The target is the sigma 54 modulation protein / ribosomal protein from Burkholderiales.

Target sequence, possibly a single domain: MTPTIIAKGIDASQALRDYIRDSVDSALDWTQDSIHFVTVRITDLNGPKGGKDKRCQIHLKLPGLPNVVVSEVSSSINSAIDRAVLRTSRVVSRVLARAKEIQPVNVPVLRRVAI

Starting antibody Fv, numbered sequentially along each chain: VH: QVQLQQSGPGLVKPSGTLSLTCAVSGASISGFFEHSWVRQSPGRGLEWIGGIINGEIITYSPSLKSRVTMSVDQPKNQFSLHLTSVTAADTAVYYCAREYSDAEYWGQGTLVTVSS VL: DIQLTQSPSSLSVSVGDRVTITCRASQAIRKFLAWYQQKPGKAPKLLLYAISGLQSGVPSRFSGSGSGTDFTLTISSLQPEDFATYYCQHESEGSFFGGGTKVEIK

Co-folded model of the target and the binder:
Amino acid sequence: MTPTIIAKGIDASQALRDYIRDSVDSALDWTQDSIHFVTVRITDLNGPKGGKDKRCQIHLKLPGLPNVVVSEVSSSINSAIDRAVLRTSRVVSRVLARAKEIQPVNVPVLRRVAI
Amino acid sequence: QVQLQQSGPGLVKPSGTLSLTCAVSGASISGFFEHSWVRQSPGRGLEWIGGIINGEIITYSPSLKSRVTMSVDQPKNQFSLHLTSVTAADTAVYYCAREYSDAEYWGQGTLVTVSS
Amino acid sequence: DIQLTQSPSSLSVSVGDRVTITCRASQAIRKFLAWYQQKPGKAPKLLLYAISGLQSGVPSRFSGSGSGTDFTLTISSLQPEDFATYYCQHESEGSFFGGGTKVEIK
Repeated sequence: MTPTIIAKGIDASQALRDYIRDSVDSALDWTQDSIHFVTVRITDLNGPKGGKDKRCQIHLKLPGLPNVVVSEVSSSINSAIDRAVLRTSRVVSRVLARAKEIQPVNVPVLRRVAI
Repeated sequence: QVQLQQSGPGLVKPSGTLSLTCAVSGASISGFFEHSWVRQSPGRGLEWIGGIINGEIITYSPSLKSRVTMSVDQPKNQFSLHLTSVTAADTAVYYCAREYSDAEYWGQGTLVTVSS
Repeated sequence: DIQLTQSPSSLSVSVGDRVTITCRASQAIRKFLAWYQQKPGKAPKLLLYAISGLQSGVPSRFSGSGSGTDFTLTISSLQPEDFATYYCQHESEGSFFGGGTKVEIK
């Protein structure tokens, strides 16, 4: 799948965009029928105190299920992407597993109709 | 700092209910972080019991699903484990945990012994 | 369900040795395999995530590799603090641990 990539304060080179697409595809390709839309936002939080100042935020639209929003902050953008993608895949796995536990709609069996 | 503090009895009678609570400080249990219970018995290694995401999405281990319930108390920022119909096979160290891929936090562990 | 088989179940090794631990999955795993270290009386500690990602604060002598069904944890030069039990872990709809590999002093 191809995510929409939005960058603020980070140079979103073709190499970085390719890294994000490959990471998302590797993590989520097993869900192809279950994910409608993926948006990845990468931000330099511009914090003067240093440390963890690169954010990767992933938004997913899952048809018929709650939208998923994951955010990770790290000192490097690649690390923030890796952690955000991993948590996103884990959240999607749990959301889909929970949906499978919900009893499906009625099976149309009309045993009482004699005609 | 995020900390996980476990509480609950360390001794449970056979056929009774094991009940443990994990209190989270320094972070909310709401959101898309996973909070989970894991146990470890002597010689068996680690066993995941179940996990909660966003305080709402609960998934149980298939092997324990019929006997396990987990719940969230959002005002108290706590989550709990209940395991019914316990036997000696349920004797283990029980851990609560929060997220284990990039920011990992574990409770102190609780040895629960199932004994008459 | 994906089962994880670790080998060997135990190792007897000396400080300075190169240690290799194998984790085999019953089905292909794309990326979500982690490695944990556990010392007696302590909670497990995450070493590696997503096959080869090094967790913060973990020494670079630890490395992970693999694809498909075969995954490896390597300690390039074993240190005294590395005697522990190591678990691989896969996460999907649930979470699954391998049986563990105990690394002991020779």

All structures and outcomes here come from computational prediction, not measurement, and real binding may differ.

## Round 1

What happens with heavy Ser101Asp/light Ser95Tyr, one mutation in each CDR3?

Prediction: Binding is greatly reduced. Heavy Ser101 has no steady contact, and light Ser95 only grazes target Arg94. The variant has no reliable pose, so neither mutation can be singled out. The starting design remains the template for the next round.

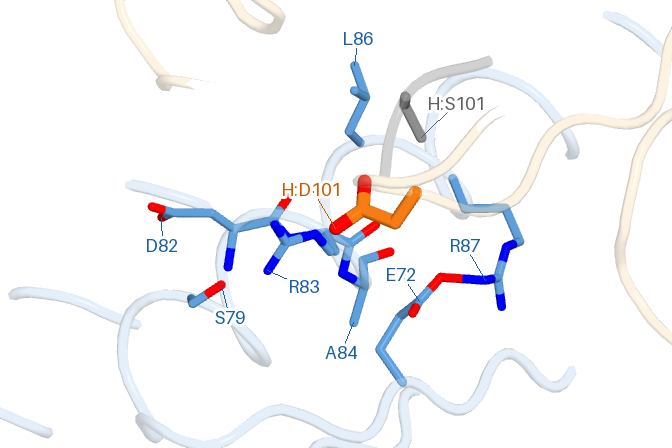
Heavy Ser101Asp, overlaid on the earlier pose near target Glu72, Arg83 and Arg87, with the old side chain gray, the new one orange and target residues blue. Only one of the repeated predictions is pictured each time, with dashes for its possible hydrogen bonds; some don't hold up in repeat predictions, and the text doesn't count them.

## Round 2

How does heavy Phe32Tyr/Ala103Gly, in CDR-H1 and CDR-H3, compare?

Prediction: This pair reduces predicted binding. Heavy Phe32 rests against target Val68, Val69 and Val91, whereas the tyrosine keeps only Val69. The pose shifts, and heavy Lys65 loses its salt bridge to target Glu101. Heavy position 103 has no steady contact either way, though glycine might loosen the loop. The template stands.

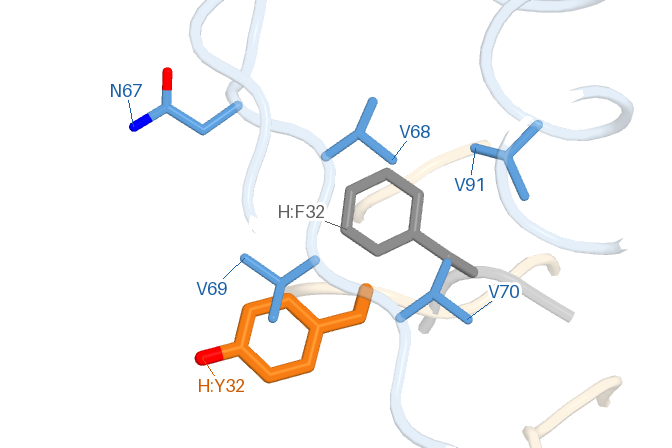
Heavy Phe32Tyr with target Val68, Val69 and Val91.

## Round 3

What about heavy Phe32Leu/light Arg30Tyr, one in each CDR1?

Prediction: Binding is sharply reduced, and the model finds no convincing pose. The pair removes both the heavy-chain ring lying on the target's valines and the light-chain arginine that pairs with target Asp29 and leans on Trp30. Either loss could matter, and neither mutation is kept.

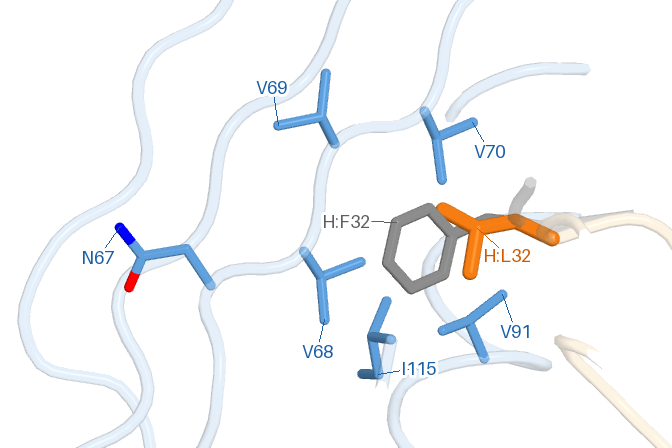
Heavy Phe32Leu with target Val68, Val69 and Val91.

## Round 4

Suppose we try heavy Ser101Trp/light Lys31Tyr, putting aromatics into CDR-H3 and CDR-L1?

Prediction: A large reduction in binding follows. The heavy serine has no lasting contact, and the light lysine merely brushes target Ser23 and Ser26. The rings may be hard to accommodate, but without a dependable pose the contacts cannot tell us. We keep the template.

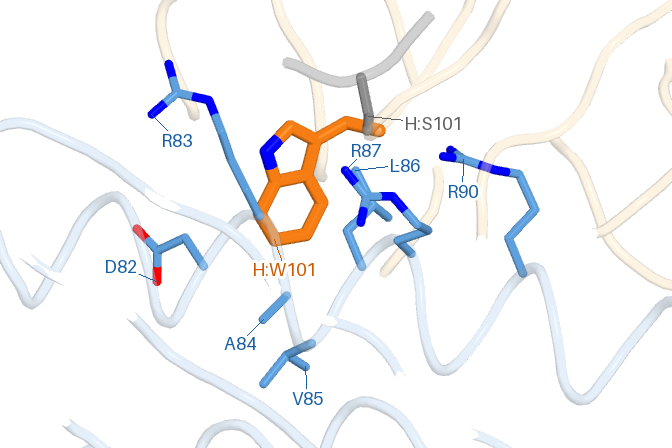
Heavy Ser101Trp, overlaid on the earlier pose near target Arg83, Leu86 and Arg87.

## Round 5

What does heavy Phe32Tyr/light Phe32His do in the two CDR1 loops?

Prediction: Binding is improved. Heavy Tyr32 gives up target Val68 and Val91, keeps Val69, and now lies against Ser71, hydrogen-bonding to Gln57 and, through its own backbone, to Arg87. Light Phe32 rests on target Ala27, Leu86 and Ser89. The histidine packs against Leu86, Arg90 and Ile115, hydrogen-bonds to Ser89 and pairs backbones with Ile115. Heavy Glu34 loses its salt bridge to target Arg94.

Polar rings can both pack and hydrogen-bond, which plausibly suits these mixed surfaces. Yet the same tyrosine was in the losing pair of round 2, so context seems to matter. Both mutations enter the template.

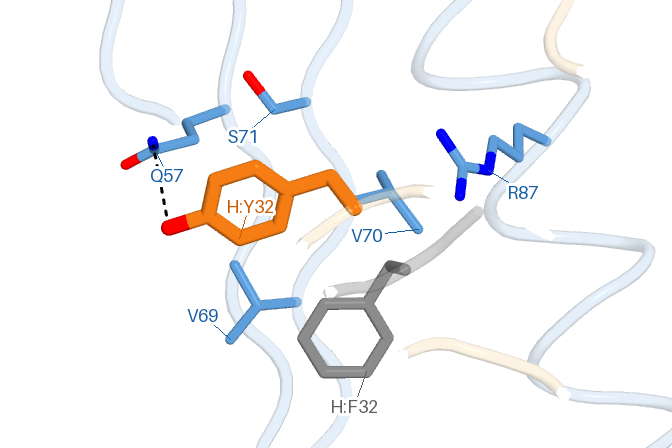
Heavy Phe32Tyr near target Gln57, Val69, Ser71 and Arg87, with the old binder overlaid on the new pose.

## Round 6

Where does light Arg30Leu/Glu93Leu, in CDR-L1 and CDR-L3, take us?

Prediction: Binding is greatly reduced. In the template, light Arg30 forms a salt bridge with target Asp29, hydrogen-bonds to the backbones of Ser26 and Ala114, and packs on Ile115. Leucine holds none of these, while light Leu93 still touches target Ala97 as the glutamate did. Losing the arginine is the likelier cause, and the pair is dropped.

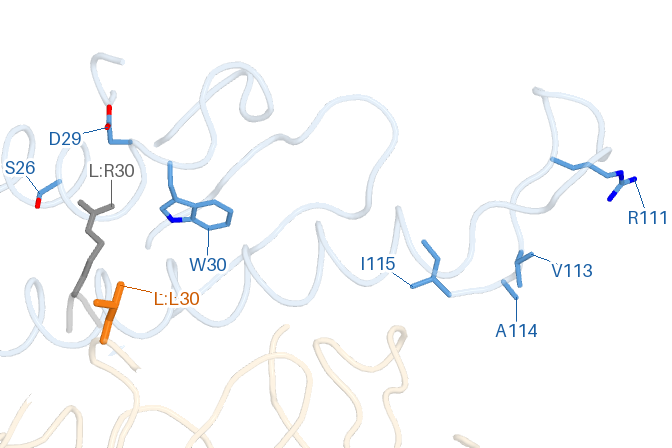
Light Arg30Leu with target Ser26, Asp29, Ala114 and Ile115.

## Round 7

And heavy Ile58Leu/light Arg30Gln, in CDR-H2 and CDR-L1?

Prediction: Here too, binding is much reduced. Heavy position 58 loses only a faint touch on target Arg98. Light Gln30 just grazes target Trp30, and the Asp29 salt bridge is gone. The pose moves, separating heavy Tyr32 from target Gln57 and Ser71. Polarity alone apparently cannot replace arginine's charge and reach. The template stays.

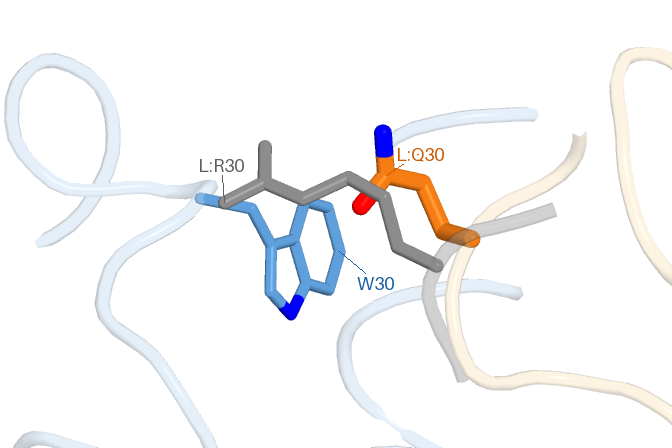
Light Arg30Gln near target Trp30, with the old binder overlaid on the new pose.

## Round 8

How do the CDR3 loops respond to heavy Asp102Trp/light Ser92Asn?

Prediction: Binding suffers a large reduction, with no trustworthy pose. Heavy Asp102 pairs with Lys52 in a target loop, a salt bridge that tryptophan cannot make. Light Ser92 only skims target Ser93 and Arg94. The lost charge is a plausible but unproven cause, and both mutations are discarded.

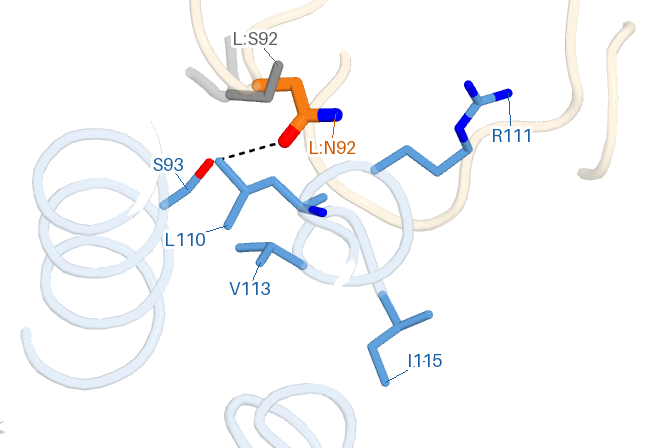
Light Ser92Asn with target Ser93, Val113 and Ile115.

## Round 9

What follows from heavy Ile58Leu/Ser101Arg, in CDR-H2 and CDR-H3?

Prediction: Binding is strongly reduced. Heavy Ser101 now hydrogen-bonds to target Glu72 and Arg83, and the arginine trades these for a backbone bond to Arg87. Heavy Leu58 gains a backbone bond to target Arg98, but heavy Tyr32 loses Gln57. A positive charge may be unwelcome among the target's arginines, although heavy Leu58 could also contribute. We retain the template.

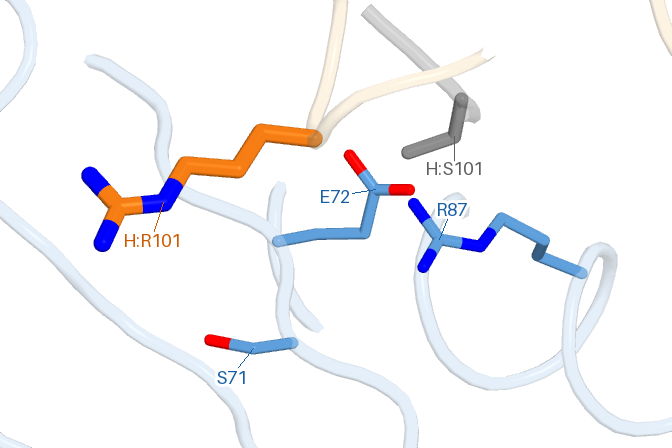
Heavy Ser101Arg near target Ser71, Glu72 and Arg87, with the old binder overlaid on the new pose.

## Round 10

What if heavy Tyr32Glu/Glu34Gln moves a negative charge along CDR-H1?

Prediction: The result is greatly reduced binding. Heavy Glu32 still packs on target Val69 and Ser71 and hydrogen-bonds to the serine, but the bonds to Gln57 and Arg87 disappear. Heavy Gln34 touches target Val91 in place of salt bridges to Arg87 and Arg90. The loop's net charge is the same, suggesting that placement matters. The template is unaltered.

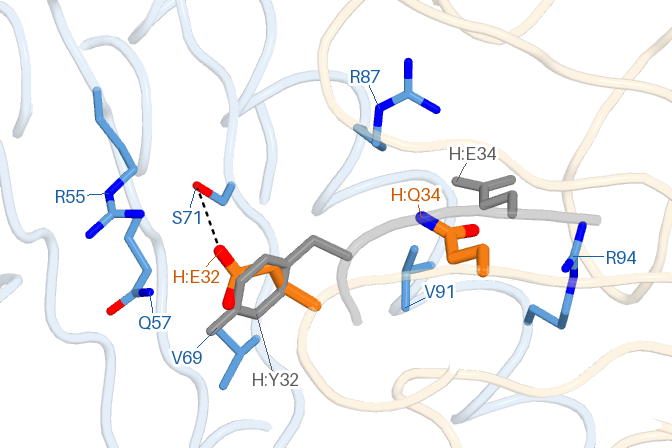
Heavy Tyr32Glu/Glu34Gln with target Gln57, Val69, Ser71, Arg87 and Val91.

## Round 11

How does heavy Tyr100His/light Tyr49Leu, in CDR-H3 and the light framework, fare?

Prediction: Binding is reduced by a wide margin. Light Tyr49 hydrogen-bonds to target Arg83 and packs on Leu86, whereas leucine, lacking the hydroxyl, meets Arg90. Heavy position 100 goes from grazing target Glu72 and Arg87 to a backbone bond with Arg87. As the pose shifts, heavy Glu34 exchanges target Arg87 and Arg90 for Arg94 and Arg98, apparently a poorer alignment. Neither mutation goes forward.

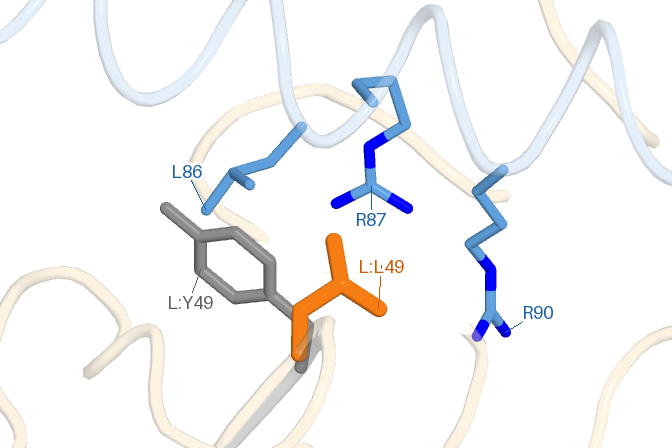
Light Tyr49Leu near target Leu86, Arg87 and Arg90, with the old binder overlaid on the new pose.

## Round 12

What comes of light Ser92Asn/Gly94Ser, both in CDR-L3?

Prediction: Binding is greatly reduced. The original residues sit loosely against target Ser93 and Arg94. Light Asn92 gains hydrogen bonds to target Ser93 and Arg98, and light Ser94 brushes Arg98. But the pose changes, pulling heavy Tyr32 off target Gln57 and Ser71, and heavy Glu34 off Arg87. Perhaps this loop needs small residues to sit against the helix. The template holds.

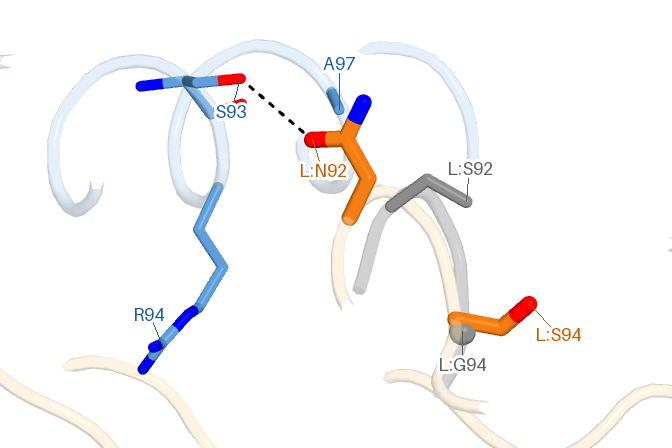
Light Ser92Asn/Gly94Ser near target Ser93, Arg94 and Ala97, with the old binder overlaid on the new pose.

## Round 13

What does heavy Asp102Val/light Ser95Asp do by moving an aspartate between CDR3 loops?

Prediction: It reduces binding substantially. Light Asp95 turns a glancing contact into salt bridges with target Arg90 and Arg94, while heavy Val102 loses target Lys52 and finds no steady partner. The binder shifts, and heavy Tyr32 leaves target Gln57 and Ser71 for Asn67, Val68 and Val91. The new bridges seem not to repay these losses, and the pair is set aside.

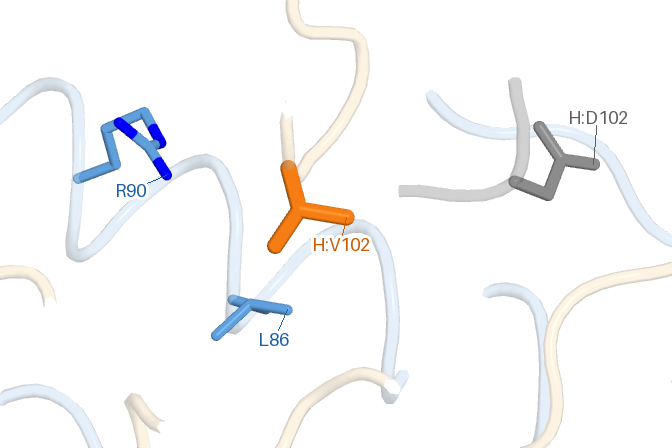
Heavy Asp102Val with target Leu86 and Arg90, the old binder overlaid on the new pose.

## Round 14

What should we expect from heavy Phe33Tyr/light Ser92Lys, in CDR-H1 and CDR-L3?

Prediction: Binding is again far reduced. Heavy position 33 loses its slight contact with target Arg87. Light Lys92 makes a backbone bond to target Arg94, but brings positive charge toward an arginine-rich helix. That may explain the shifted pose, in which heavy Tyr32 loses target Gln57 and heavy Glu34 loses Arg87. We stay with the template.

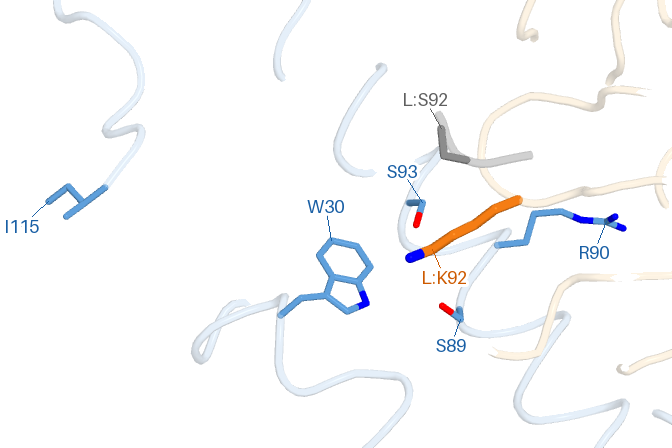
Light Ser92Lys with target Ser89, Arg90, Ser93 and Ile115.

## Round 15

What happens with heavy Tyr100Gly/Ser101Asp, neighbors in CDR-H3?

Prediction: The pair improves binding. Heavy Gly100, like the tyrosine, only grazes the target. Heavy Asp101 gives up the serine's bonds to target Arg83, but forms a salt bridge with Arg55, hydrogen-bonds to Ser71 through both side chain and backbone, makes a backbone bond to Glu72 and packs on Val73. Heavy Asp102 also gains target Glu72, Val73 and a salt bridge to Arg83.

Glycine may free the loop to lie along the target strand. The same aspartate was in the losing pair of round 1, with a different partner and template, so we cannot credit it alone. Both mutations join the template.

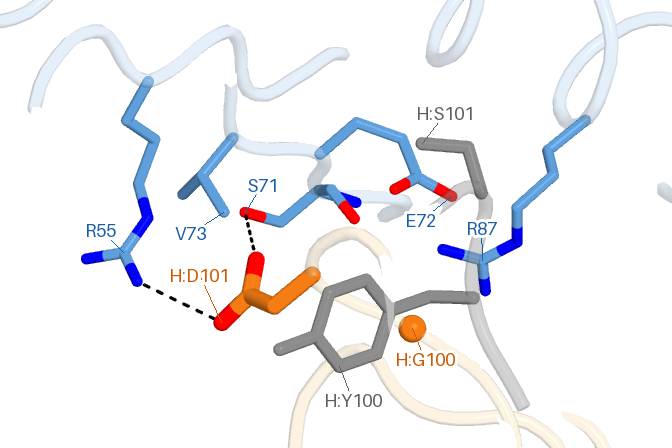
Heavy Tyr100Gly/Ser101Asp near target Arg55, Ser71, Glu72 and Val73, with the old binder overlaid on the new pose.

## Round 16

How does heavy Asp101Leu/light His32Gly, in CDR-H3 and CDR-L1, compare?

Prediction: We see a steep reduction in binding. Heavy Leu101 still packs along target Ser71, Glu72 and Val73, but loses the Arg55 salt bridge and the hydrogen bonds to Ser71. Light Gly32 barely reaches target Leu86, giving up the histidine's contacts with Ser89, Arg90 and Ile115. Both losses probably count, and the template is kept.

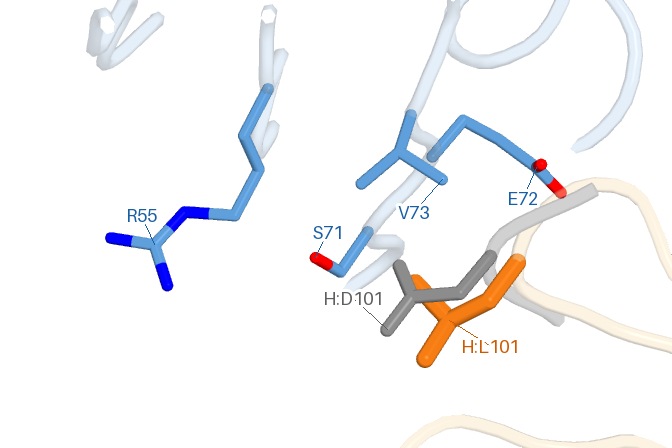
Heavy Asp101Leu with target Arg55, Ser71, Glu72 and Val73.

## Round 17

What is the effect of light Ala28Met/Glu93His, in CDR-L1 and CDR-L3?

Prediction: Binding is essentially unchanged. Light Met28 packs on target Ala114, which alanine only brushed. Light His93 keeps a backbone bond to target Ser93 but loses the glutamate's contacts with Arg94 and Ala97. These changes may be minor or may cancel, and the template is not replaced.

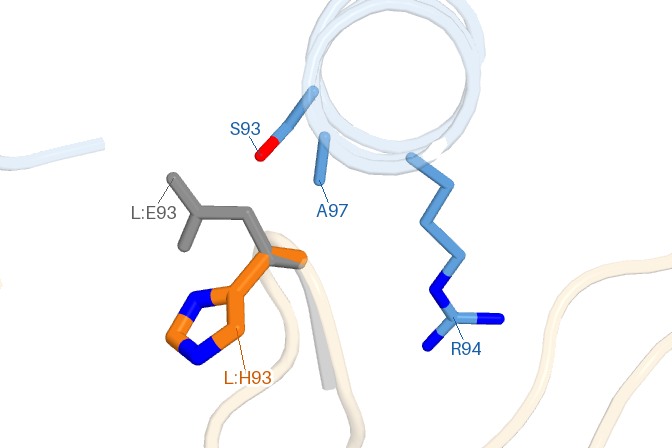
Light Glu93His with target Ser93, Arg94 and Ala97.

## What the target wants

The best design comes from round 15 and carries heavy Phe32Tyr/Tyr100Gly/Ser101Asp and light Phe32His. Its predicted binding is greatly improved over the start, and its interface is modelled with confidence.

Final sequence: VH: QVQLQQSGPGLVKPSGTLSLTCAVSGASISGYFEHSWVRQSPGRGLEWIGGIINGEIITYSPSLKSRVTMSVDQPKNQFSLHLTSVTAADTAVYYCAREGDDAEYWGQGTLVTVSS VL: DIQLTQSPSSLSVSVGDRVTITCRASQAIRKHLAWYQQKPGKAPKLLLYAISGLQSGVPSRFSGSGSGTDFTLTISSLQPEDFATYYCQHESEGSFFGGGTKVEIK

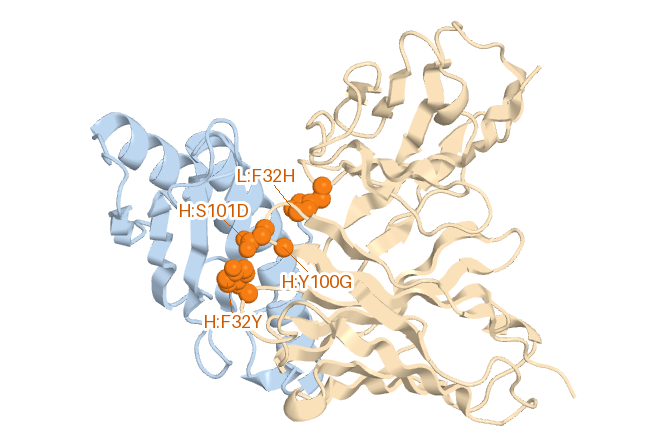
The final complex, with the target pale blue, the binder pale orange and side chains that differ from the start as orange spheres.

The predictions favor well-placed acids against this largely positive surface. Heavy Glu34, heavy Glu99 and light Glu91 face the target helix bearing Arg87, Arg90 and Arg94. Heavy Asp101 and Asp102, following a flexible Gly100, meet target Arg55, Lys52 and Arg83. Positive charges belong where the target is acidic: light Arg30 at Asp29 and heavy Lys65 at Glu101.

They also favor polar rings at position 32 of both chains. Heavy Tyr32 lies along target Val69 to Ser71, finally hydrogen-bonding to Arg55, and light His32 sits among target Leu86, Ser89, Arg90 and Ile115. Heavy Ile53 and Ile57 supply hydrophobic packing on target Val91 and Val95.

Because mutations came in pairs, individual roles remain inferences. Still, the predictions argue against replacing light Arg30 or Tyr49, neutralizing heavy Glu34, Asp101 or Asp102, enlarging light Ser92, or accepting a new local contact that displaces the rest of the interface.